The target was a transcriptional repressor smtB homolog from Bacillota.

Target sequence: MSSELTPADDEVYYLSEFFKVFADSTRIKILFVLREGEKCVNDIAAGLEMSQSSISHQLRVLKQNRLVKFRRDGKTIYYSLADDHVVNILCQGLEHIEE

Starting nanobody (VHH) sequence: AVQLQASGGGFVQPGGSLRLSCAASGFSRKSYVMGWFRQAPGKEREFVSSINVLVNTANYADSVKGRFTISRDNSKNTVYLQMNSLRAEDTATYYCAKKDLRSRGPEYDYWGQGTQVTVSS

Co-folded model of the target and the binder:
Amino acid sequence: MSSELTPADDEVYYLSEFFKVFADSTRIKILFVLREGEKCVNDIAAGLEMSQSSISHQLRVLKQNRLVKFRRDGKTIYYSLADDHVVNILCQGLEHIEE
Amino acid sequence: AVQLQASGGGFVQPGGSLRLSCAASGFSRKSYVMGWFRQAPGKEREFVSSINVLVNTANYADSVKGRFTISRDNSKNTVYLQMNSLRAEDTATYYCAKKDLRSRGPEYDYWGQGTQVTVSS
């Protein structure tokens, strides 16, 4: 019976690809904006002083990697952080770099 | 301990201006959001504006967009709310609050004492 807990090679690859999504300052800024609560594309773009098309593109990347989720309310789409794990990663990362 | 001191309230005629200040002490990091909330008698507390110091973004409630401006003094742990074109419905007690971005929950962690804003003829 194995006593070693080691991820399989494909799990290591997927974990690596997951962390690469965080390696972008615009995506990190979006994630920390969403720490304040859900927001639509217009509000994120206005706050970060970026184009709506650029923010939309980044939100698509974040959604594809399950870092954000969305809901529809009429014609407006509201984005939020996907789950508590994403929140924990952001909080731990920020805590680490501010040690 | 974190302490927040809100000031700058007063009496003003409709169309007038006031500047609120929230002086903060007891912390040394830039990983926070500072928010302004208000509460009129008999009403629920409502969000007014916030500034996310980490990513340098500002947010506003729809009712105050274009009239209120939130800002921060880099040299003094102080956040300001410039309130222009004031209306009777802006009458309320205004509270500042701080959210530590390293903490997990969405709630603001620390609340200051309120400052009264009264807009009346």

All structures and binding effects described here came from computation rather than measurement.

## Variant 1: L54V/S103D

Giving the binder L54V/S103D (numbered sequentially along the chain) resulted in a large predicted loss of binding. In CDR2, L54 had rested against target F32 and L94, while in CDR3 the S103 backbone had hydrogen-bonded to target R35. The variant could not be placed reliably, so a shorter hydrophobic reach was only one possible cause. The starting design remained the current lead.

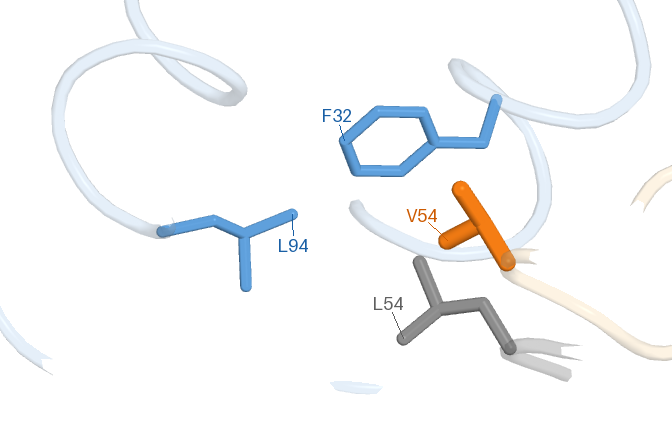
Binder edit L54V beside target F32 and L94, with the old side chain gray, the new one orange and target residues blue. Dashes in these pictures mark polar contacts in a single prediction; the text goes by what most predictions agree on, which may be fewer bonds.

## Variant 2: S31G/G105F

After S31G/G105F, binding was tentatively predicted to be reduced. Binder S31, in CDR1, had touched target L94 and hydrogen-bonded to E98, whereas G105, in CDR3, had only grazed target R35. One edit removed a hydroxyl and the other added bulk, but no dependable structure showed which mattered. Neither was kept.

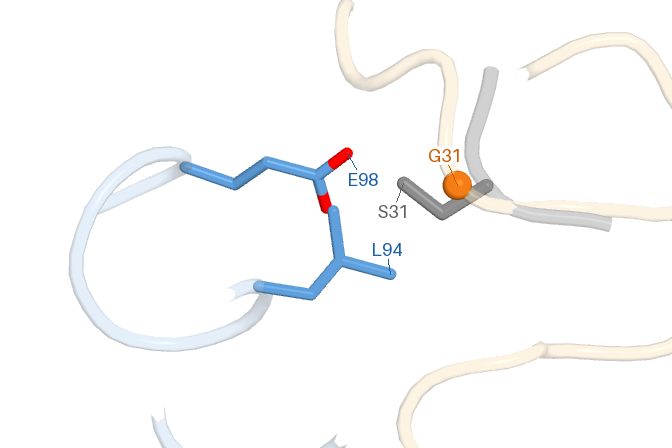
Binder edit S31G with target L94 and E98.

## Variant 3: N52L/R104P

In essence, N52L/R104P pushed modelled binding sharply downward. Binder N52, in CDR2, had hydrogen-bonded to target E36 and the F32 backbone, while R104, in CDR3, had formed a salt bridge with target D84 and a hydrogen bond to N88. Neither new side chain could supply such bonds, although the binding mode was too uncertain to assign blame. The pair was discarded.

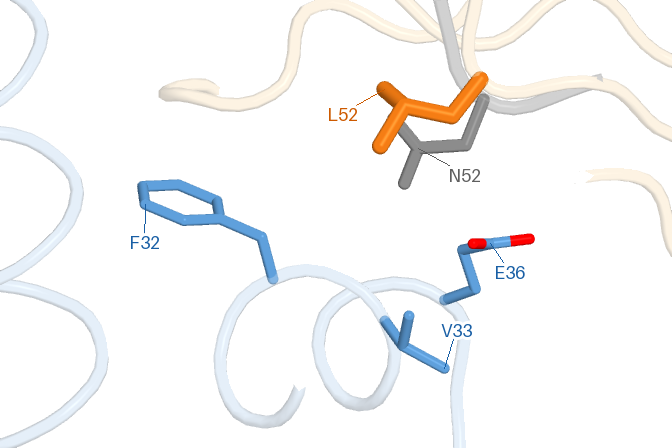
Binder edit N52L, laid onto the earlier design's pose, with target F32, V33 and E36.

## Variant 4: L101I/R104K

The L101I/R104K variant was expected to lose much of its affinity and was set aside. Binder L101, in CDR3, had held target R35 through a backbone hydrogen bond, and R104 had engaged target D84 and N88. Although the edits preserved hydrophobicity and charge, no convincing complex emerged, suggesting that side-chain shape mattered at one or both positions.

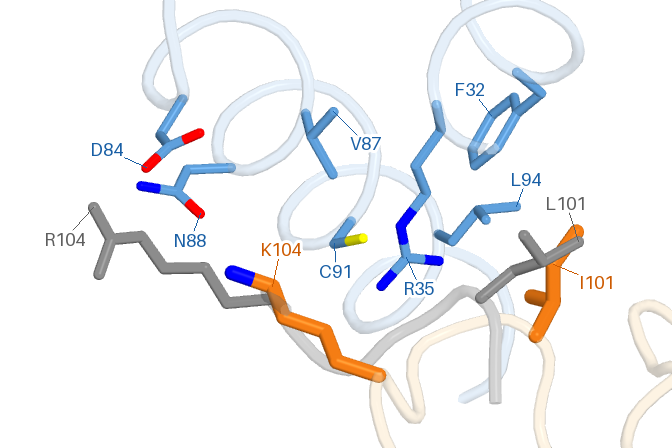
Binder edits L101I/R104K with target F32, R35, D84, N88 and their neighbours.

## Variant 5: A58T/R104P

When the binder took on A58T/R104P, the result was a large predicted improvement in binding. Position 58, in CDR2, merely brushed target G47 before and after. P104 gave up the arginine's bonds to target D84 and N88 and settled against C91. Elsewhere, binder L101 gained packing against target F32 and the G105 backbone bonded to target R35, while framework K65 lost its salt bridge to target D43.

Proline restricts the backbone and may have held CDR3 in a favorable shape, though neither edit was tested alone. Its success here also cast suspicion on N52L in variant 3. This design became the current lead.

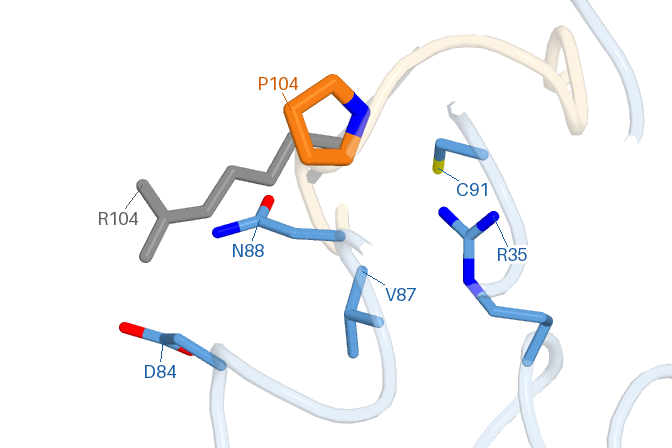
Binder edit R104P with target R35, D84, V87, N88 and C91.

## Variant 6: L101D/R102N

Binding after L101D/R102N was, by prediction, greatly reduced. Binder L101 had lain against target F32 and R35, while its CDR3 neighbour R102 had packed against target L94 and E95 and formed salt bridges with E95 and E98. Losing both a hydrophobic side chain and a complementary charge was a plausible cause, but no reliable structure confirmed it. The current lead stood.

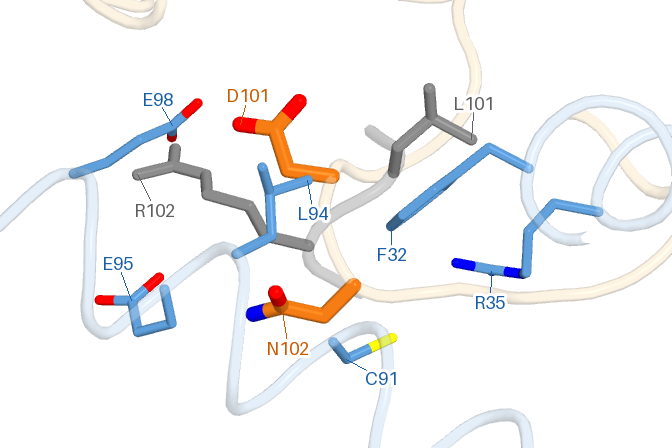
Binder edits L101D/R102N, laid onto the earlier design's pose, with target residues including F32, R35, E95 and E98.

## Variant 7: L101S

Put simply, L101S drove computed binding steeply downward and was rejected. The variant had no well-defined placement. Since serine could in principle have retained the backbone bond to target R35, the loss pointed to the leucine side chain and its packing against target F32 and R35.

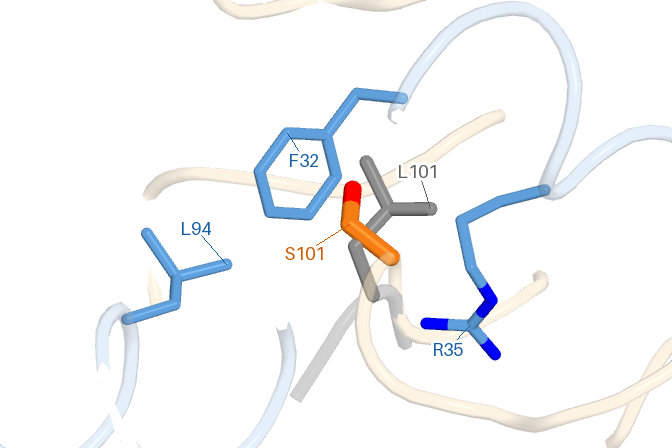
Binder edit L101S, laid onto the earlier design's pose, with target F32, R35 and L94.

## Variant 8: S50N/L101M

The S50N/L101M variant was predicted to lose affinity. In CDR2, N50 hydrogen-bonded to target E36 as serine had. M101 kept its contacts with target R35 but no longer packed against F32, and binder N52 lost its bond to the F32 backbone. A looser fit around that residue may have explained the decline, whichever edit caused it. Neither was retained.

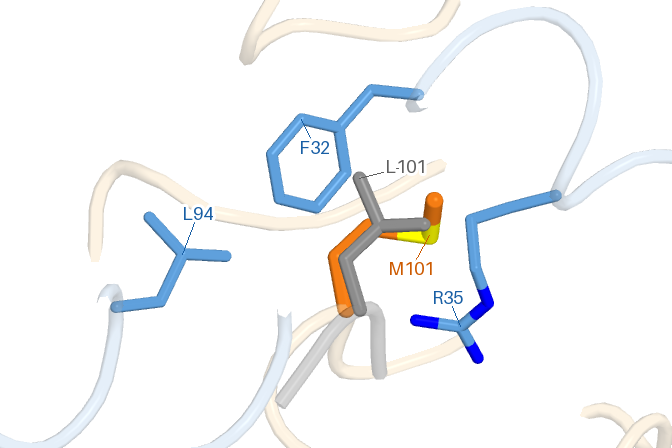
Binder edit L101M with target F32, R35 and L94.

## Variant 9: P104I

Introducing P104I resulted in a modelled loss of binding. Isoleucine maintained the contact with target C91 and added one with N88, so the contacts did not explain the result. Proline, which was kept, may have contributed more through loop shape than through packing.

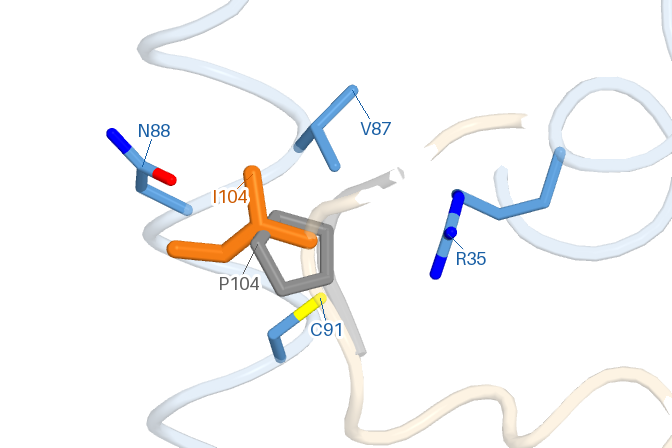
Binder edit P104I with target R35, V87, N88 and C91.

## Variant 10: S31D

After S31D, the tentative prediction was for much weaker binding. Aspartate still touched target L94 but lost the hydrogen bond to E98. Binder R102 gained contact with target C91 while losing its packing against L94 and E95 and its salt bridge to E98. A new salt bridge from binder R29 to target E98 did not compensate. A negative charge probably suited this acidic patch poorly, and serine stayed.

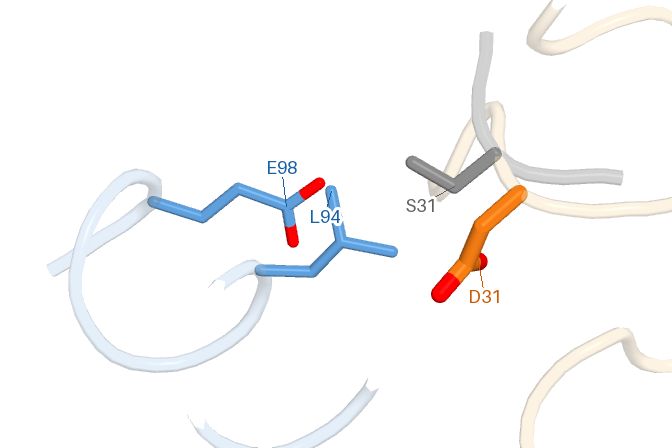
Binder edit S31D with target L94 and E98.

## Variant 11: S31D/V55L

Overall, S31D/V55L sent predicted binding far downward. In CDR2, L55 kept valine's contact with target K29 and also reached F32, but binder D31 only skimmed target C91 and L94. Binder N52 lost its bond to target F32 and its packing against E36, and R102 exchanged target L94 for C91. The added packing, including that of binder K99 against target R35, did not rescue S31D, and both edits were dropped.

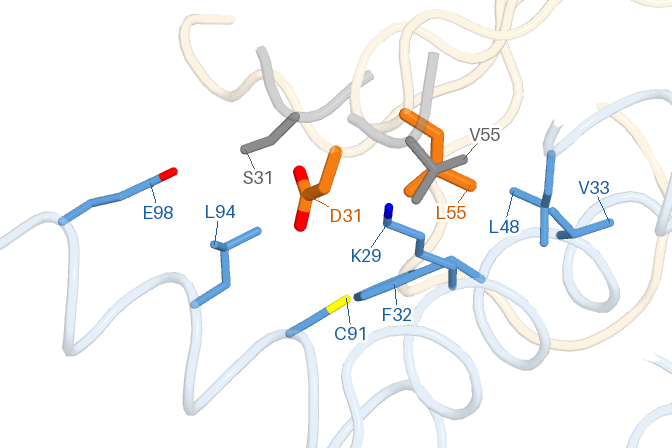
Binder edits S31D/V55L with target residues including K29, F32, L94 and E98.

## Variant 12: L101F/G105E

The L101F/G105E variant was computed to suffer a large loss of affinity and was not kept. Both original residues had bonded to target R35 through their backbones, and L101 had also fitted against target F32 and R35. An aromatic ring and an acid might have seemed natural partners for these residues, yet no trustworthy pose was found. The larger side chains may have crowded the loop.

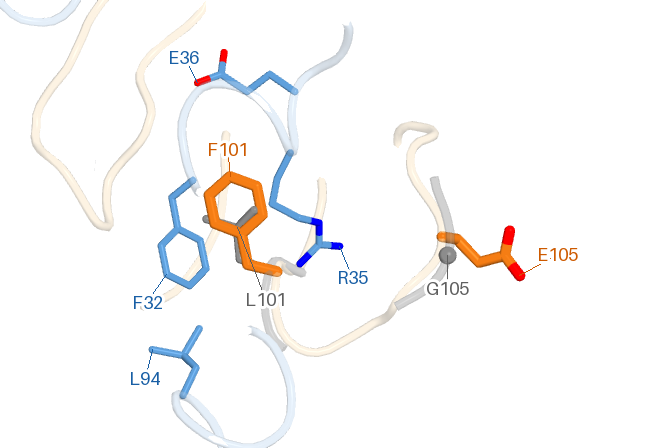
Binder edits L101F/G105E with target F32, R35, E36 and L94.

## Variant 13: N52R/R102W

With N52R/R102W in the binder, the result was a severe predicted loss of binding. A long arginine replaced the compact amide that had linked target F32 and E36, and tryptophan removed the charge that had paired with target E95 and E98. Either could have been responsible, and the new contacts were unresolved. The current lead was unchanged.

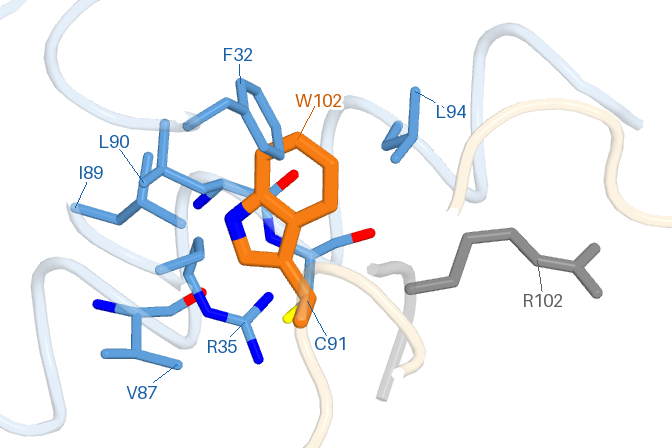
Binder edit R102W, laid onto the earlier design's pose, with target residues including F32, R35, C91 and L94.

## Variant 14: K30F/S31T

Binding after K30F/S31T appeared greatly reduced in the prediction. Binder position 30, in CDR1, made no lasting target contact in either form. T31 still met target L94 but, despite its hydroxyl, lost the bond to E98, and binder P104 lost contact with target C91. Threonine's extra methyl may have disturbed the geometry, although K30F could not be excluded. Neither edit was adopted.

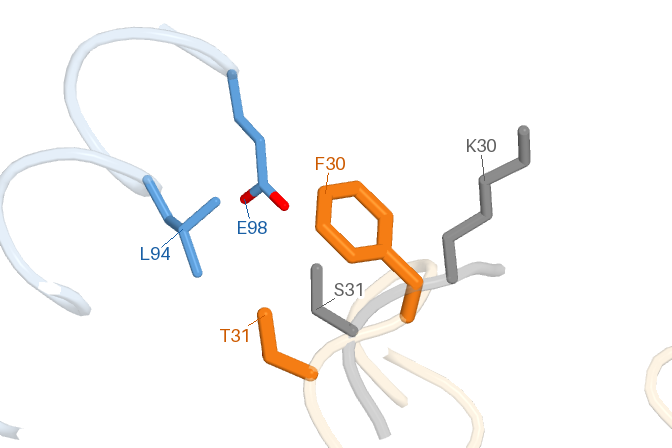
Binder edits K30F/S31T with target L94 and E98.

## Variant 15: R29K/G105S

In short, R29K/G105S pushed predicted binding upward. Neither arginine nor lysine at binder position 29, in CDR1, held a steady target contact in this comparison, and S105 preserved the backbone bond to target R35. Binder K99, however, no longer placed its positive charge close to that of target R35. Reduced repulsion was a plausible explanation, though neither edit could be credited alone. Both entered the current lead.

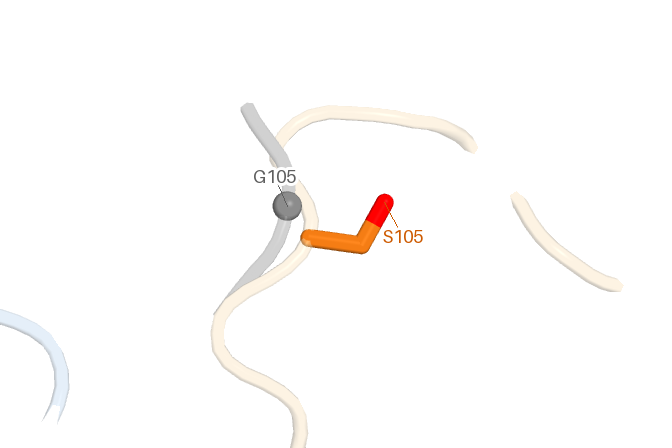
Binder edit G105S, with no target residue close enough to be drawn.

## Variant 16: L101D

The L101D variant was expected to have far lower affinity and was rejected. It yielded no credible bound structure, even with binder R102 intact this time. Any attraction between aspartate and target R35 apparently could not replace leucine's fit against F32 and R35, consistent with the result for serine.

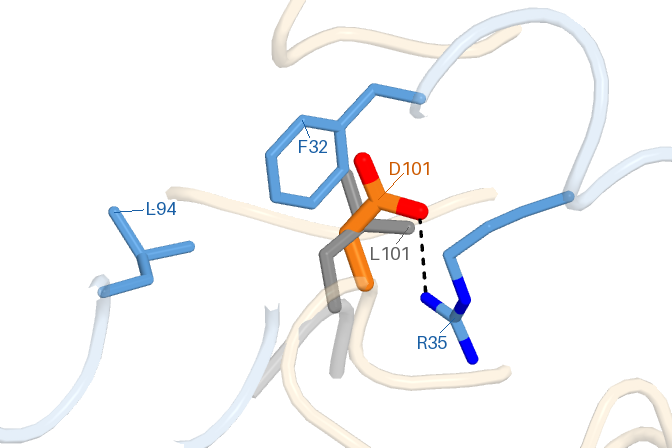
Binder edit L101D with target F32, R35 and L94.

## Variant 17: T57S

When the binder took on T57S, the result was a predicted improvement in binding. This CDR2 serine kept threonine's packing against target G47 and L48 and added a hydrogen bond to the G47 backbone. Binder T58 gained a backbone-to-backbone bond with target G47, V55 reached target L48, and K65 regained its salt bridge to target D43, while N59 lost hydrogen bonds to target E36 and K39. Removing a methyl group may have let this segment settle closer. The edit was carried forward.

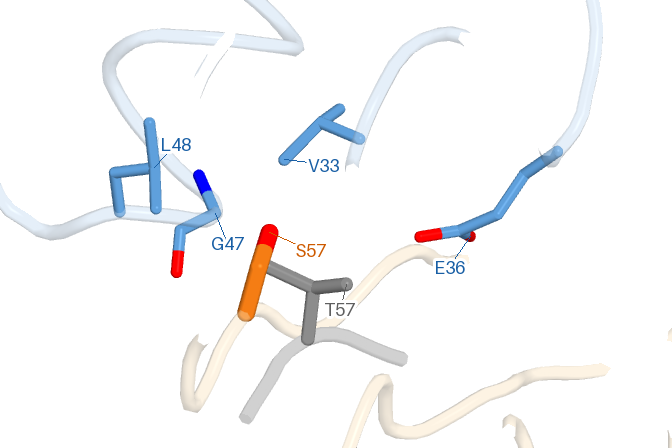
Binder edit T57S with target V33, E36, G47 and L48.

## The final design and the target's preferences

The best design overall carried R29K/T57S/A58T/R104P/G105S and was predicted to bind far better than the start, with a confidently modelled interface.

Final sequence: AVQLQASGGGFVQPGGSLRLSCAASGFSKKSYVMGWFRQAPGKEREFVSSINVLVNSTNYADSVKGRFTISRDNSKNTVYLQMNSLRAEDTATYYCAKKDLRSPSPEYDYWGQGTQVTVSS

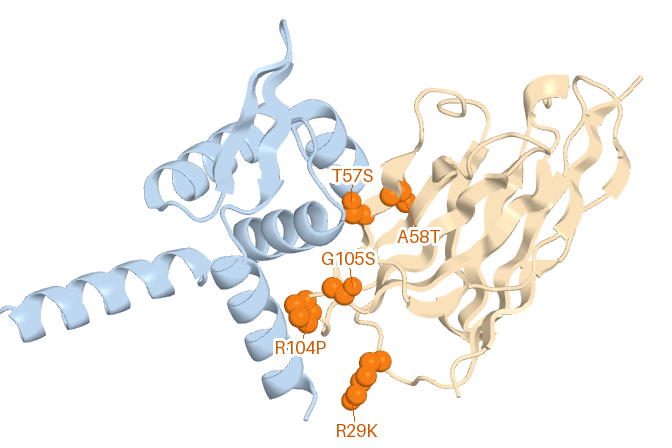
The final complex, with the target pale blue, the binder pale orange and side chains that differ from the start as orange spheres.

The predictions favored a CDR3 that surrounded target R35 with backbone hydrogen bonds from positions 101, 103 and 105. They preferred leucine at 101 against target F32 and R35, and proline over isoleucine at 104 beside target C91. The best designs kept a small residue at 105 and arginine at 102, which paired with target E95 and E98. In CDR1, serine at 31 supplied a hydrogen bond to target E98, which binder K29 also contacted in the final model.

In CDR2, the favored arrangement placed the compact polar residues S50 and N52 at target E36 and the hydrophobic L54 and V55 against target F32, L94, K29 and L48. Serine was preferred at 57, where it bonded to the backbone of target G47, and framework K65 complemented target D43.

The predictions most clearly disfavored an acid at binder position 31 and a small polar or acidic residue at 101. Bulky residues at 105 and replacements of N52, L54 or R102 also fared poorly, though only in paired edits. Extra packing alone did not ensure better predicted binding, which seemed to depend more on side chains that fitted closely and left the hydrogen bonds around target F32, R35 and E98 intact.